Biochemist: The target is a response regulator receiver protein from Sporocytophaga, and the binder is a 63-residue minibinder.

Target sequence: MKIRILYLDDEEYNRKAFYANFRNRYEIQLCASNKEVLDLLQQGNQYDIIILDQFKPDITGFDFLYNIKLHYEPVRIVITAYKDSRTLKEARREGDIFDFHFKPWLTEELEDIIQRAVNYINWKQNVIP

Starting binder: MSIADLSPAERRRLERDARRAFRRVGGTNRRAIYVTAFYLSQKYPDLNASELLALARRIAREQ

Co-folded model of the target and the binder:
Amino acid sequence: MKIRILYLDDEEYNRKAFYANFRNRYEIQLCASNKEVLDLLQQGNQYDIIILDQFKPDITGFDFLYNIKLHYEPVRIVITAYKDSRTLKEARREGDIFDFHFKPWLTEELEDIIQRAVNYINWKQNVIP
Amino acid sequence: MSIADLSPAERRRLERDARRAFRRVGGTNRRAIYVTAFYLSQKYPDLNASELLALARRIAREQ
Repeated sequence: MKIRILYLDDEEYNRKAFYANFRNRYEIQLCASNKEVLDLLQQGNQYDIIILDQFKPDITGFDFLYNIKLHYEPVRIVITAYKDSRTLKEARREGDIFDFHFKPWLTEELEDIIQRAVNYINWKQNVIP
Repeated sequence: MSIADLSPAERRRLERDARRAFRRVGGTNRRAIYVTAFYLSQKYPDLNASELLALARRIAREQ
């Protein structure tokens, strides 16, 4: 079965670019808002990887990450313009974030991060009883 | 390849890398253990992955 990726970005151009670059390799669900993500999870949909755009390390951003965790434990990747390394380290810890990537993303760079997440998923299935 | 096959110096380096990785990963202890063991498996691909997981669990217990 293909790896299932949920990609959140509020800009249509970015959603179209992500889909065009990755649709042949992964099963992709696009979302435009935090609400759409939570609605899909509440409906019982599950994804191997959730990629979140425009994360801000504030109460709203952390509440959103927390609400995703309540449903299940996907690999979470965050794309952000926010570059304060101390705040990102805390956000990684508090949000159980697998990896961060900075905007603007290049296809190759995002592909590398996704592959590391896939490698982690495969490793976990083979190593964790 | 087993951790037991490493020289004492190599074993000490592995221990330092594992502790550093565990501190950097953060999160819940379970996630910190898994991601640490995964990182170690990528850095030491010849070492047995289950042994690296056991190492990460031991480090977590010592915290």

What is the site like?

Structural biologist: It combines a helical surface, including the target's Tyr120, Trp123 and Val127, with loop residues such as Asp96, Phe98 and Ile128. The binder lays its second helix across this surface, with help from the preceding loop and its third helix. All structures and binding effects here come from computation, not measurement.

Biochemist: What happens to affinity with tyrosine in place of the binder's Ser41 and glutamate in place of Leu53?

Structural biologist: Predicted affinity falls sharply. Ser41 in helix 2 hydrogen-bonds to the target's Trp123, and Leu53 in helix 3 rests against its Ile128. The variant has no reliable binding pose. A bulky ring or a charge beside a hydrophobic side chain could be responsible, but the pair can't be separated. The starting design stays the running best.

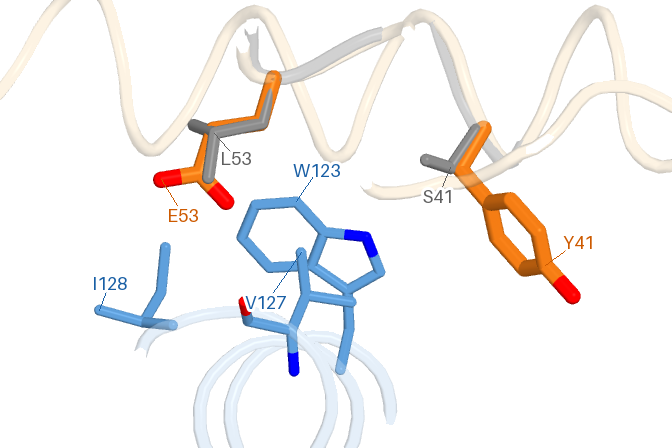
Tyr41 and Glu53, overlaid on the earlier design's pose near Trp123, Val127 and Ile128, with old side chains gray, new ones orange and target residues blue. In every panel, a dashed line is a polar contact in that particular model; the discussion ignores those that don't recur across predictions.

Biochemist: Will tryptophan in place of Phe38 let the binder engage more strongly?

Structural biologist: No, less strongly, the predictions say. Phe38 in helix 2 nestles among the target's Phe98, Asn119, Tyr120 and Trp123. Tryptophan keeps the aromatic contacts and hydrogen-bonds to Asn119, as the binder's Gln42 now does too. These contacts don't explain the loss; perhaps the larger ring fits less comfortably.

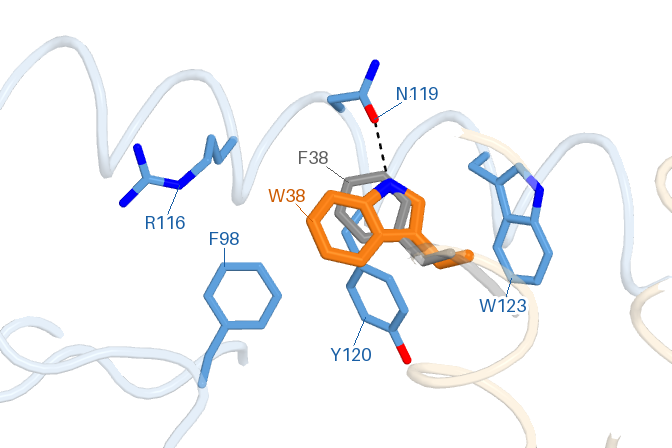
Tryptophan in place of Phe38, with the target's Phe98, Asn119, Tyr120 and Trp123.

Biochemist: Does leucine in place of Ala49 make this a weaker binder?

Structural biologist: Yes, a much weaker one in the model. Ala49 in helix 3 touches the target's Val127, while the leucine variant finds no dependable pose. There may be room for a methyl group and little more.

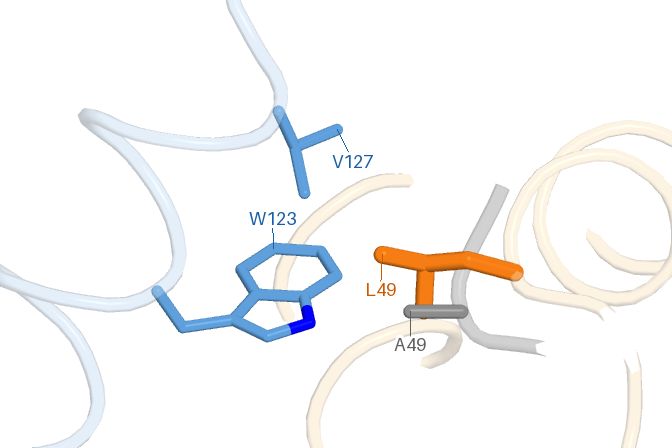
Leucine in place of Ala49, with the target's Trp123 and Val127.

Biochemist: Does phenylalanine in place of Ser41 reduce affinity?

Structural biologist: Yes, computed affinity drops steeply. Phenylalanine can't make serine's hydrogen bond to the target's Trp123, and no convincing complex emerges. This time the ring at position 41 is enough by itself.

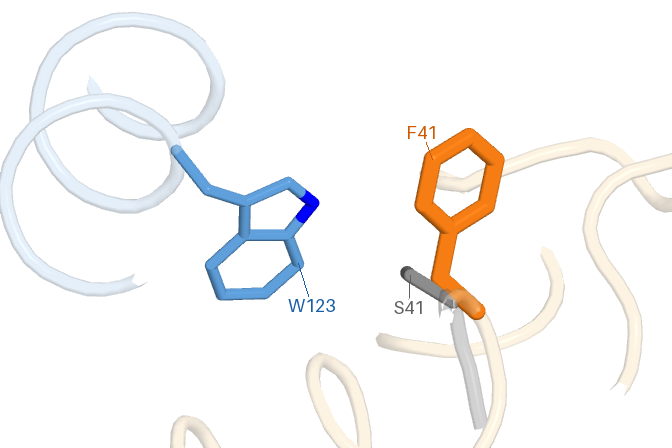
Phenylalanine in place of Ser41, with the target's Trp123.

Biochemist: What happens with aspartate in place of Asn29 and lysine in place of Ser50?

Structural biologist: Predicted affinity rises. Loop position 29 has no lasting target contact before or after. In helix 3, Lys50 reaches the target's Val127, where serine made no steady contact, plausibly using its long hydrocarbon stem. Neither replacement can take sole credit, and both enter the running best.

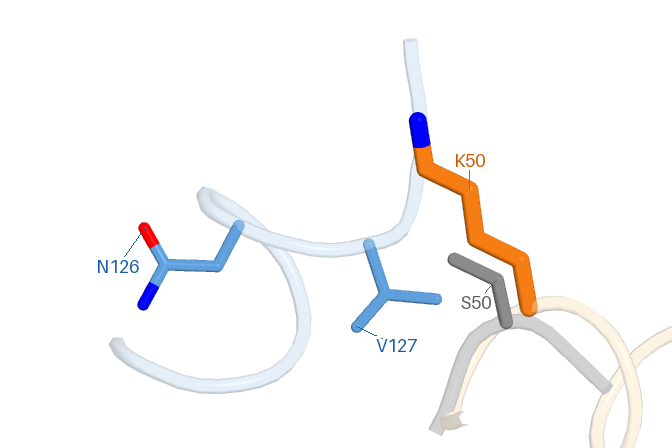
Lysine in place of Ser50, with the target's Asn126 and Val127.

Biochemist: Will methionine in place of Arg31 strengthen binding?

Structural biologist: Yes, binding is modelled as stronger. Arg31 in helix 2 lies against the target's Asp96 and forms a salt bridge with it. Methionine gives up the bridge but touches both Asp96 and Phe98, so a flexible nonpolar chain seems to suit this spot better. The binder's Val25 also meets the target's Arg92, while Leu53 leaves Ile128. Met31 is carried forward.

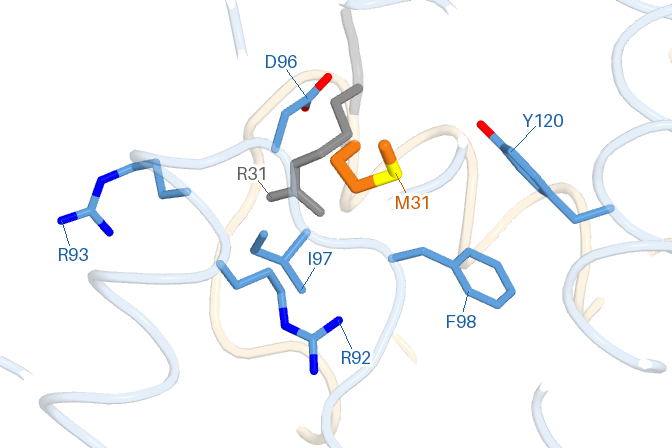
Methionine in place of Arg31, with target residues including Asp96, Ile97 and Phe98.

Biochemist: Is the binder weaker with glutamine in place of Asp29?

Structural biologist: Yes, it is predicted to be weaker. In the running best, Asp29 now leans on the target's Arg93, though near the like-charged Asp96. Glutamine holds no steady contact. The binder's Val25 and Lys50 lose their partners too, while Ala49 and Leu53 pick up Val127 and Ile128. A negative charge probably helps beside the target's arginines.

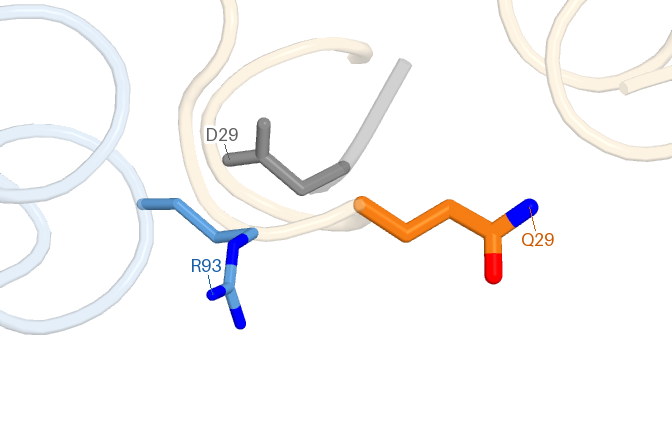
Glutamine in place of Asp29, with the target's Arg93.

Biochemist: Does histidine in place of Leu53 lower affinity?

Structural biologist: Yes, expected affinity decreases greatly. Leu53 now sits against the target's Val127, and with histidine the binder has no trustworthy pose. A polar ring is probably a poor match for this aliphatic patch.

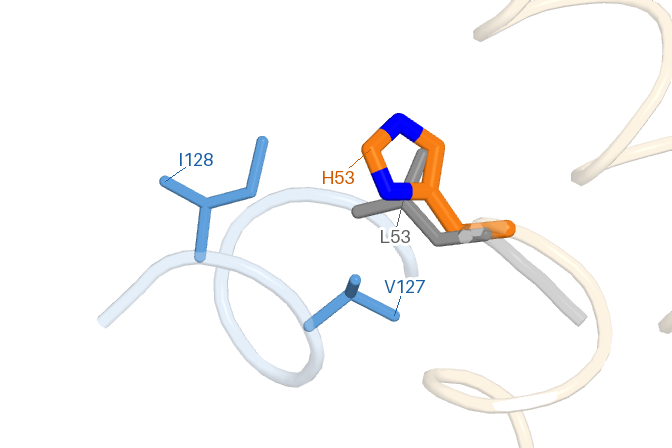
Histidine in place of Leu53, with the target's Val127 and Ile128.

Biochemist: And what happens with tryptophan in place of Leu53?

Structural biologist: Computed affinity falls a long way. Tryptophan contacts the target's Ile128 instead of Val127, and the binder's Ser41 presses against Trp123. Being hydrophobic evidently isn't sufficient; leucine's size and shape seem to matter.

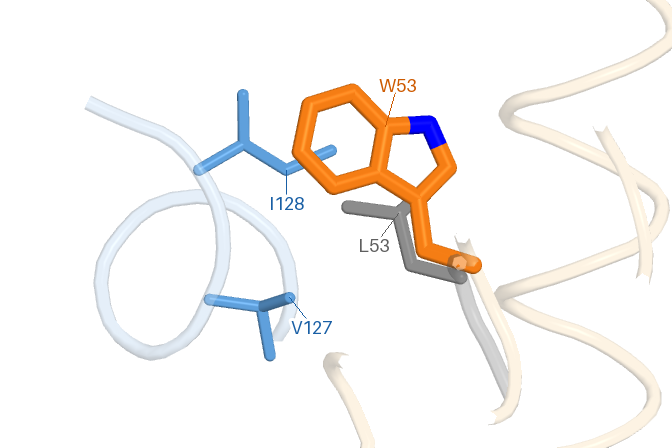
Tryptophan in place of Leu53, with the target's Val127 and Ile128.

Biochemist: Will threonine in place of Arg23, with methionine in place of Phe38, give a stronger hold?

Structural biologist: No, the predicted hold is weaker. Arg23 in helix 1 only grazes the target's Lys89, and threonine has no steady partner. Met38 retains Tyr120 and Trp123 but loses Asn119. The binder's Val25 slips off Arg92, although Met31 gains Ile97 and Tyr120 and the Gly26 backbone hydrogen-bonds to Lys89. Losing the ring is a plausible cause, but either replacement could contribute.

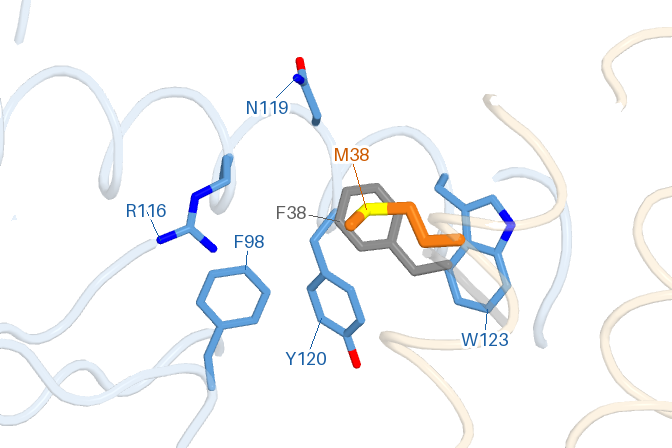
Methionine in place of Phe38, with target residues including Asn119, Tyr120 and Trp123.

Biochemist: Does leucine in place of Ser41 weaken the binder?

Structural biologist: Yes, severely, by prediction. The hydroxyl that bonds to the target's Trp123 is gone, and no credible pose remains. As with the rings, the cause could be crowding, the missing hydrogen bond, or both.

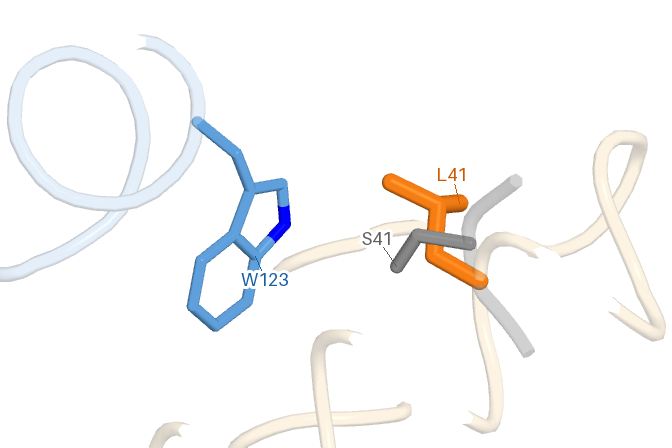
Leucine in place of Ser41, with the target's Trp123.

Biochemist: Is affinity reduced by tryptophan in place of Tyr34 together with isoleucine in place of Leu53?

Structural biologist: Yes, modelled affinity is greatly reduced. Tyr34 in helix 2 lies against the target's Tyr120, Trp123 and Ile128, and tryptophan adds Lys124 and Val127. Meanwhile Ile53 contacts Trp123 instead of Val127, and the binder's Lys50 loses Val127. The larger ring may displace helix 3, or isoleucine's branching may fit badly; this variant can't distinguish them.

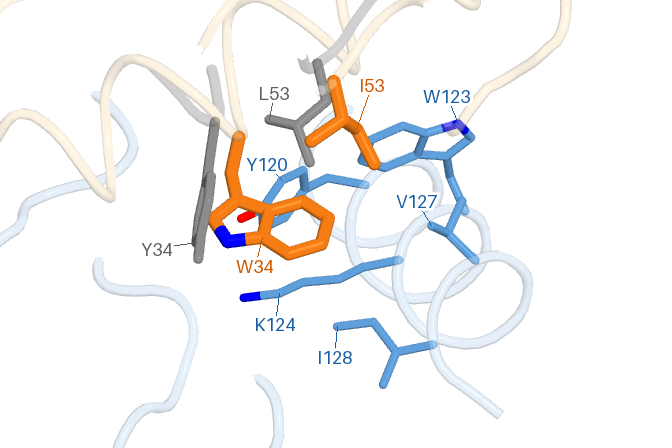
Tryptophan in place of Tyr34 and isoleucine in place of Leu53, with the target's Tyr120, Trp123, Lys124, Val127 and Ile128.

Biochemist: What does aspartate in place of Tyr39 do to affinity?

Structural biologist: Affinity rises in the prediction. Tyr39 in helix 2 has no stable contact with the target, whereas aspartate forms a salt bridge with its Arg116. The gain likely comes from giving an idle position a complementary charge. Asp39 joins the running best.

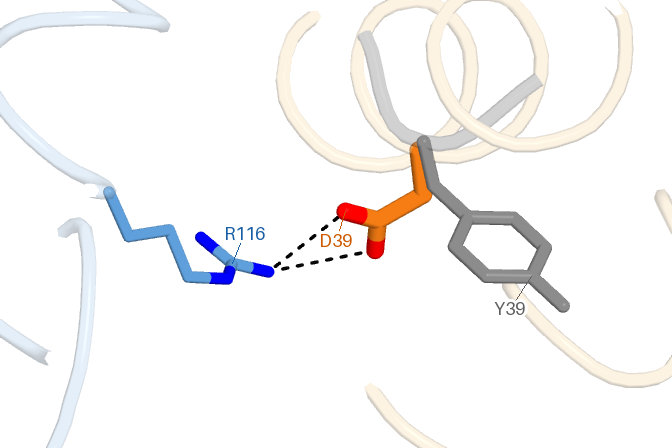
Aspartate in place of Tyr39, with the target's Arg116.

Biochemist: Will glutamine in place of Arg30 make binding stronger?

Structural biologist: No, it is computed to be about as strong. Arg30 in helix 2 forms salt bridges with the target's Glu73 and Asp96 but sits near the positive Lys124. Glutamine keeps none of these interactions, so the lost attraction and relieved repulsion may roughly cancel. The running best retains Arg30.

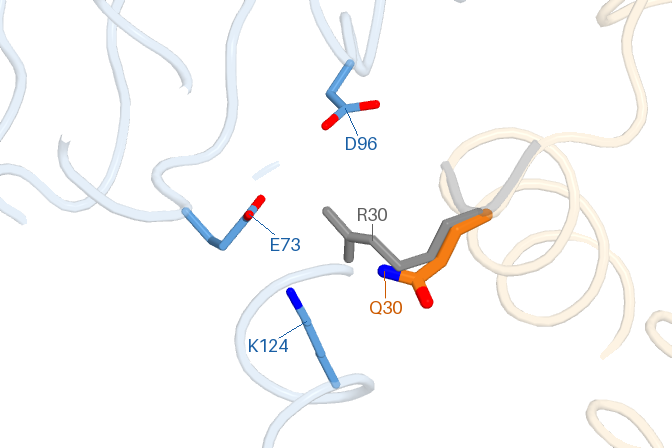
Glutamine in place of Arg30, with the target's Glu73, Asp96 and Lys124.

Biochemist: Does leucine in place of Phe38 make a weaker binder?

Structural biologist: Yes, far weaker in the model. Phe38 by now touches the target's Phe98, Arg116, Asn119, Tyr120 and Trp123. Leucine keeps only Tyr120 and Trp123, suggesting that it can't span the space the flat ring fills.

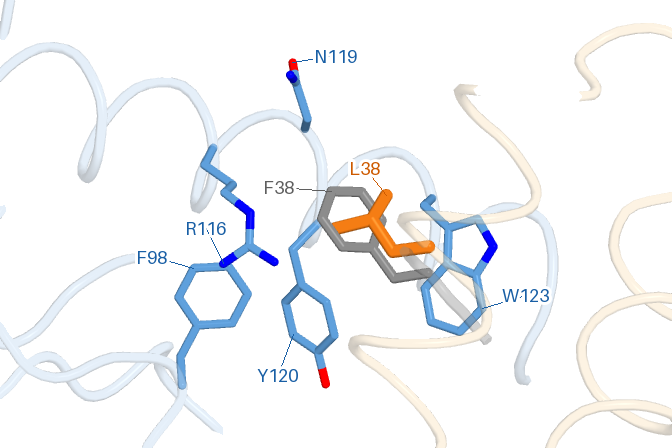
Leucine in place of Phe38, with the target's Phe98, Arg116, Asn119, Tyr120 and Trp123.

Biochemist: Does proline in place of Phe38 cut affinity?

Structural biologist: Yes, predicted affinity plunges, and no well-defined pose appears. Proline removes the aromatic ring and, lacking a backbone amide hydrogen, may also distort helix 2.

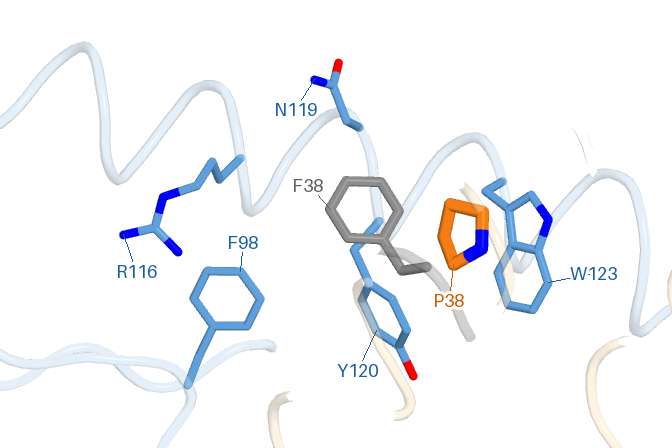
Proline in place of Phe38, with target residues including Phe98, Tyr120 and Trp123.

Biochemist: What happens with arginine in place of Gly26?

Structural biologist: Computed affinity falls. This loop glycine just brushes the target's Lys89 and Arg92. Arginine lies against both, bringing its positive charge close to Lys89. The binder's Thr28 gains a backbone hydrogen bond to Asp96, but Val25 loses its packing and backbone hydrogen bond with Arg92, and Asp29 leaves Arg93. Repulsion or added bulk probably shifts the loop.

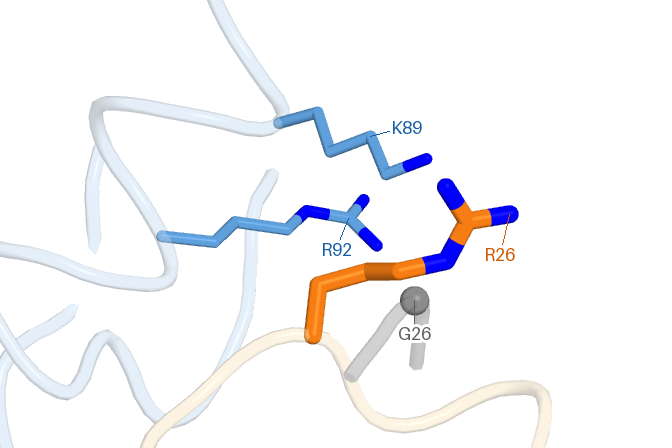
Arginine in place of Gly26, with the target's Lys89 and Arg92.

Biochemist: Which design comes out best overall?

Structural biologist: The one carrying Asp29, Met31, Asp39 and Lys50. It is predicted to bind far better than the start, with a confidently modelled interface.

Final binder: MSIADLSPAERRRLERDARRAFRRVGGTDRMAIYVTAFDLSQKYPDLNAKELLALARRIAREQ

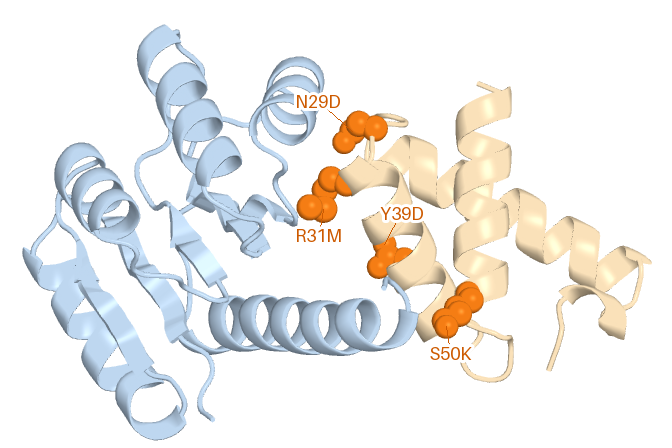
The final complex, with the target pale blue, the binder pale orange and side chains that differ from the start as orange spheres.

Biochemist: So what does this target want from a binder?

Structural biologist: The predictions favor a closely fitted hydrophobic center on the binder's second helix. That means phenylalanine at 38 among the target's Phe98, Tyr120 and Trp123, methionine at 31 against Asp96, Ile97 and Phe98, and a small serine at 41 bonding to Trp123. Tyr34 covers the target's Tyr120 and Ile128, though it is never varied alone. In helix 3, they favor a small Ala49, with Leu53 against the target's Val127; Lys50 lies there too, but its own contribution is uncertain.

Around that center, they favor negative charges facing the target's arginines: Asp39 by Arg116, and Asp29 by Arg92 and Arg93. The salt bridges from the binder's Arg30 appear dispensable. They disfavor bulk at 41 and 49, rings at 53, arginine at 26 and each alternative tried at 38, even one that adds hydrogen bonds.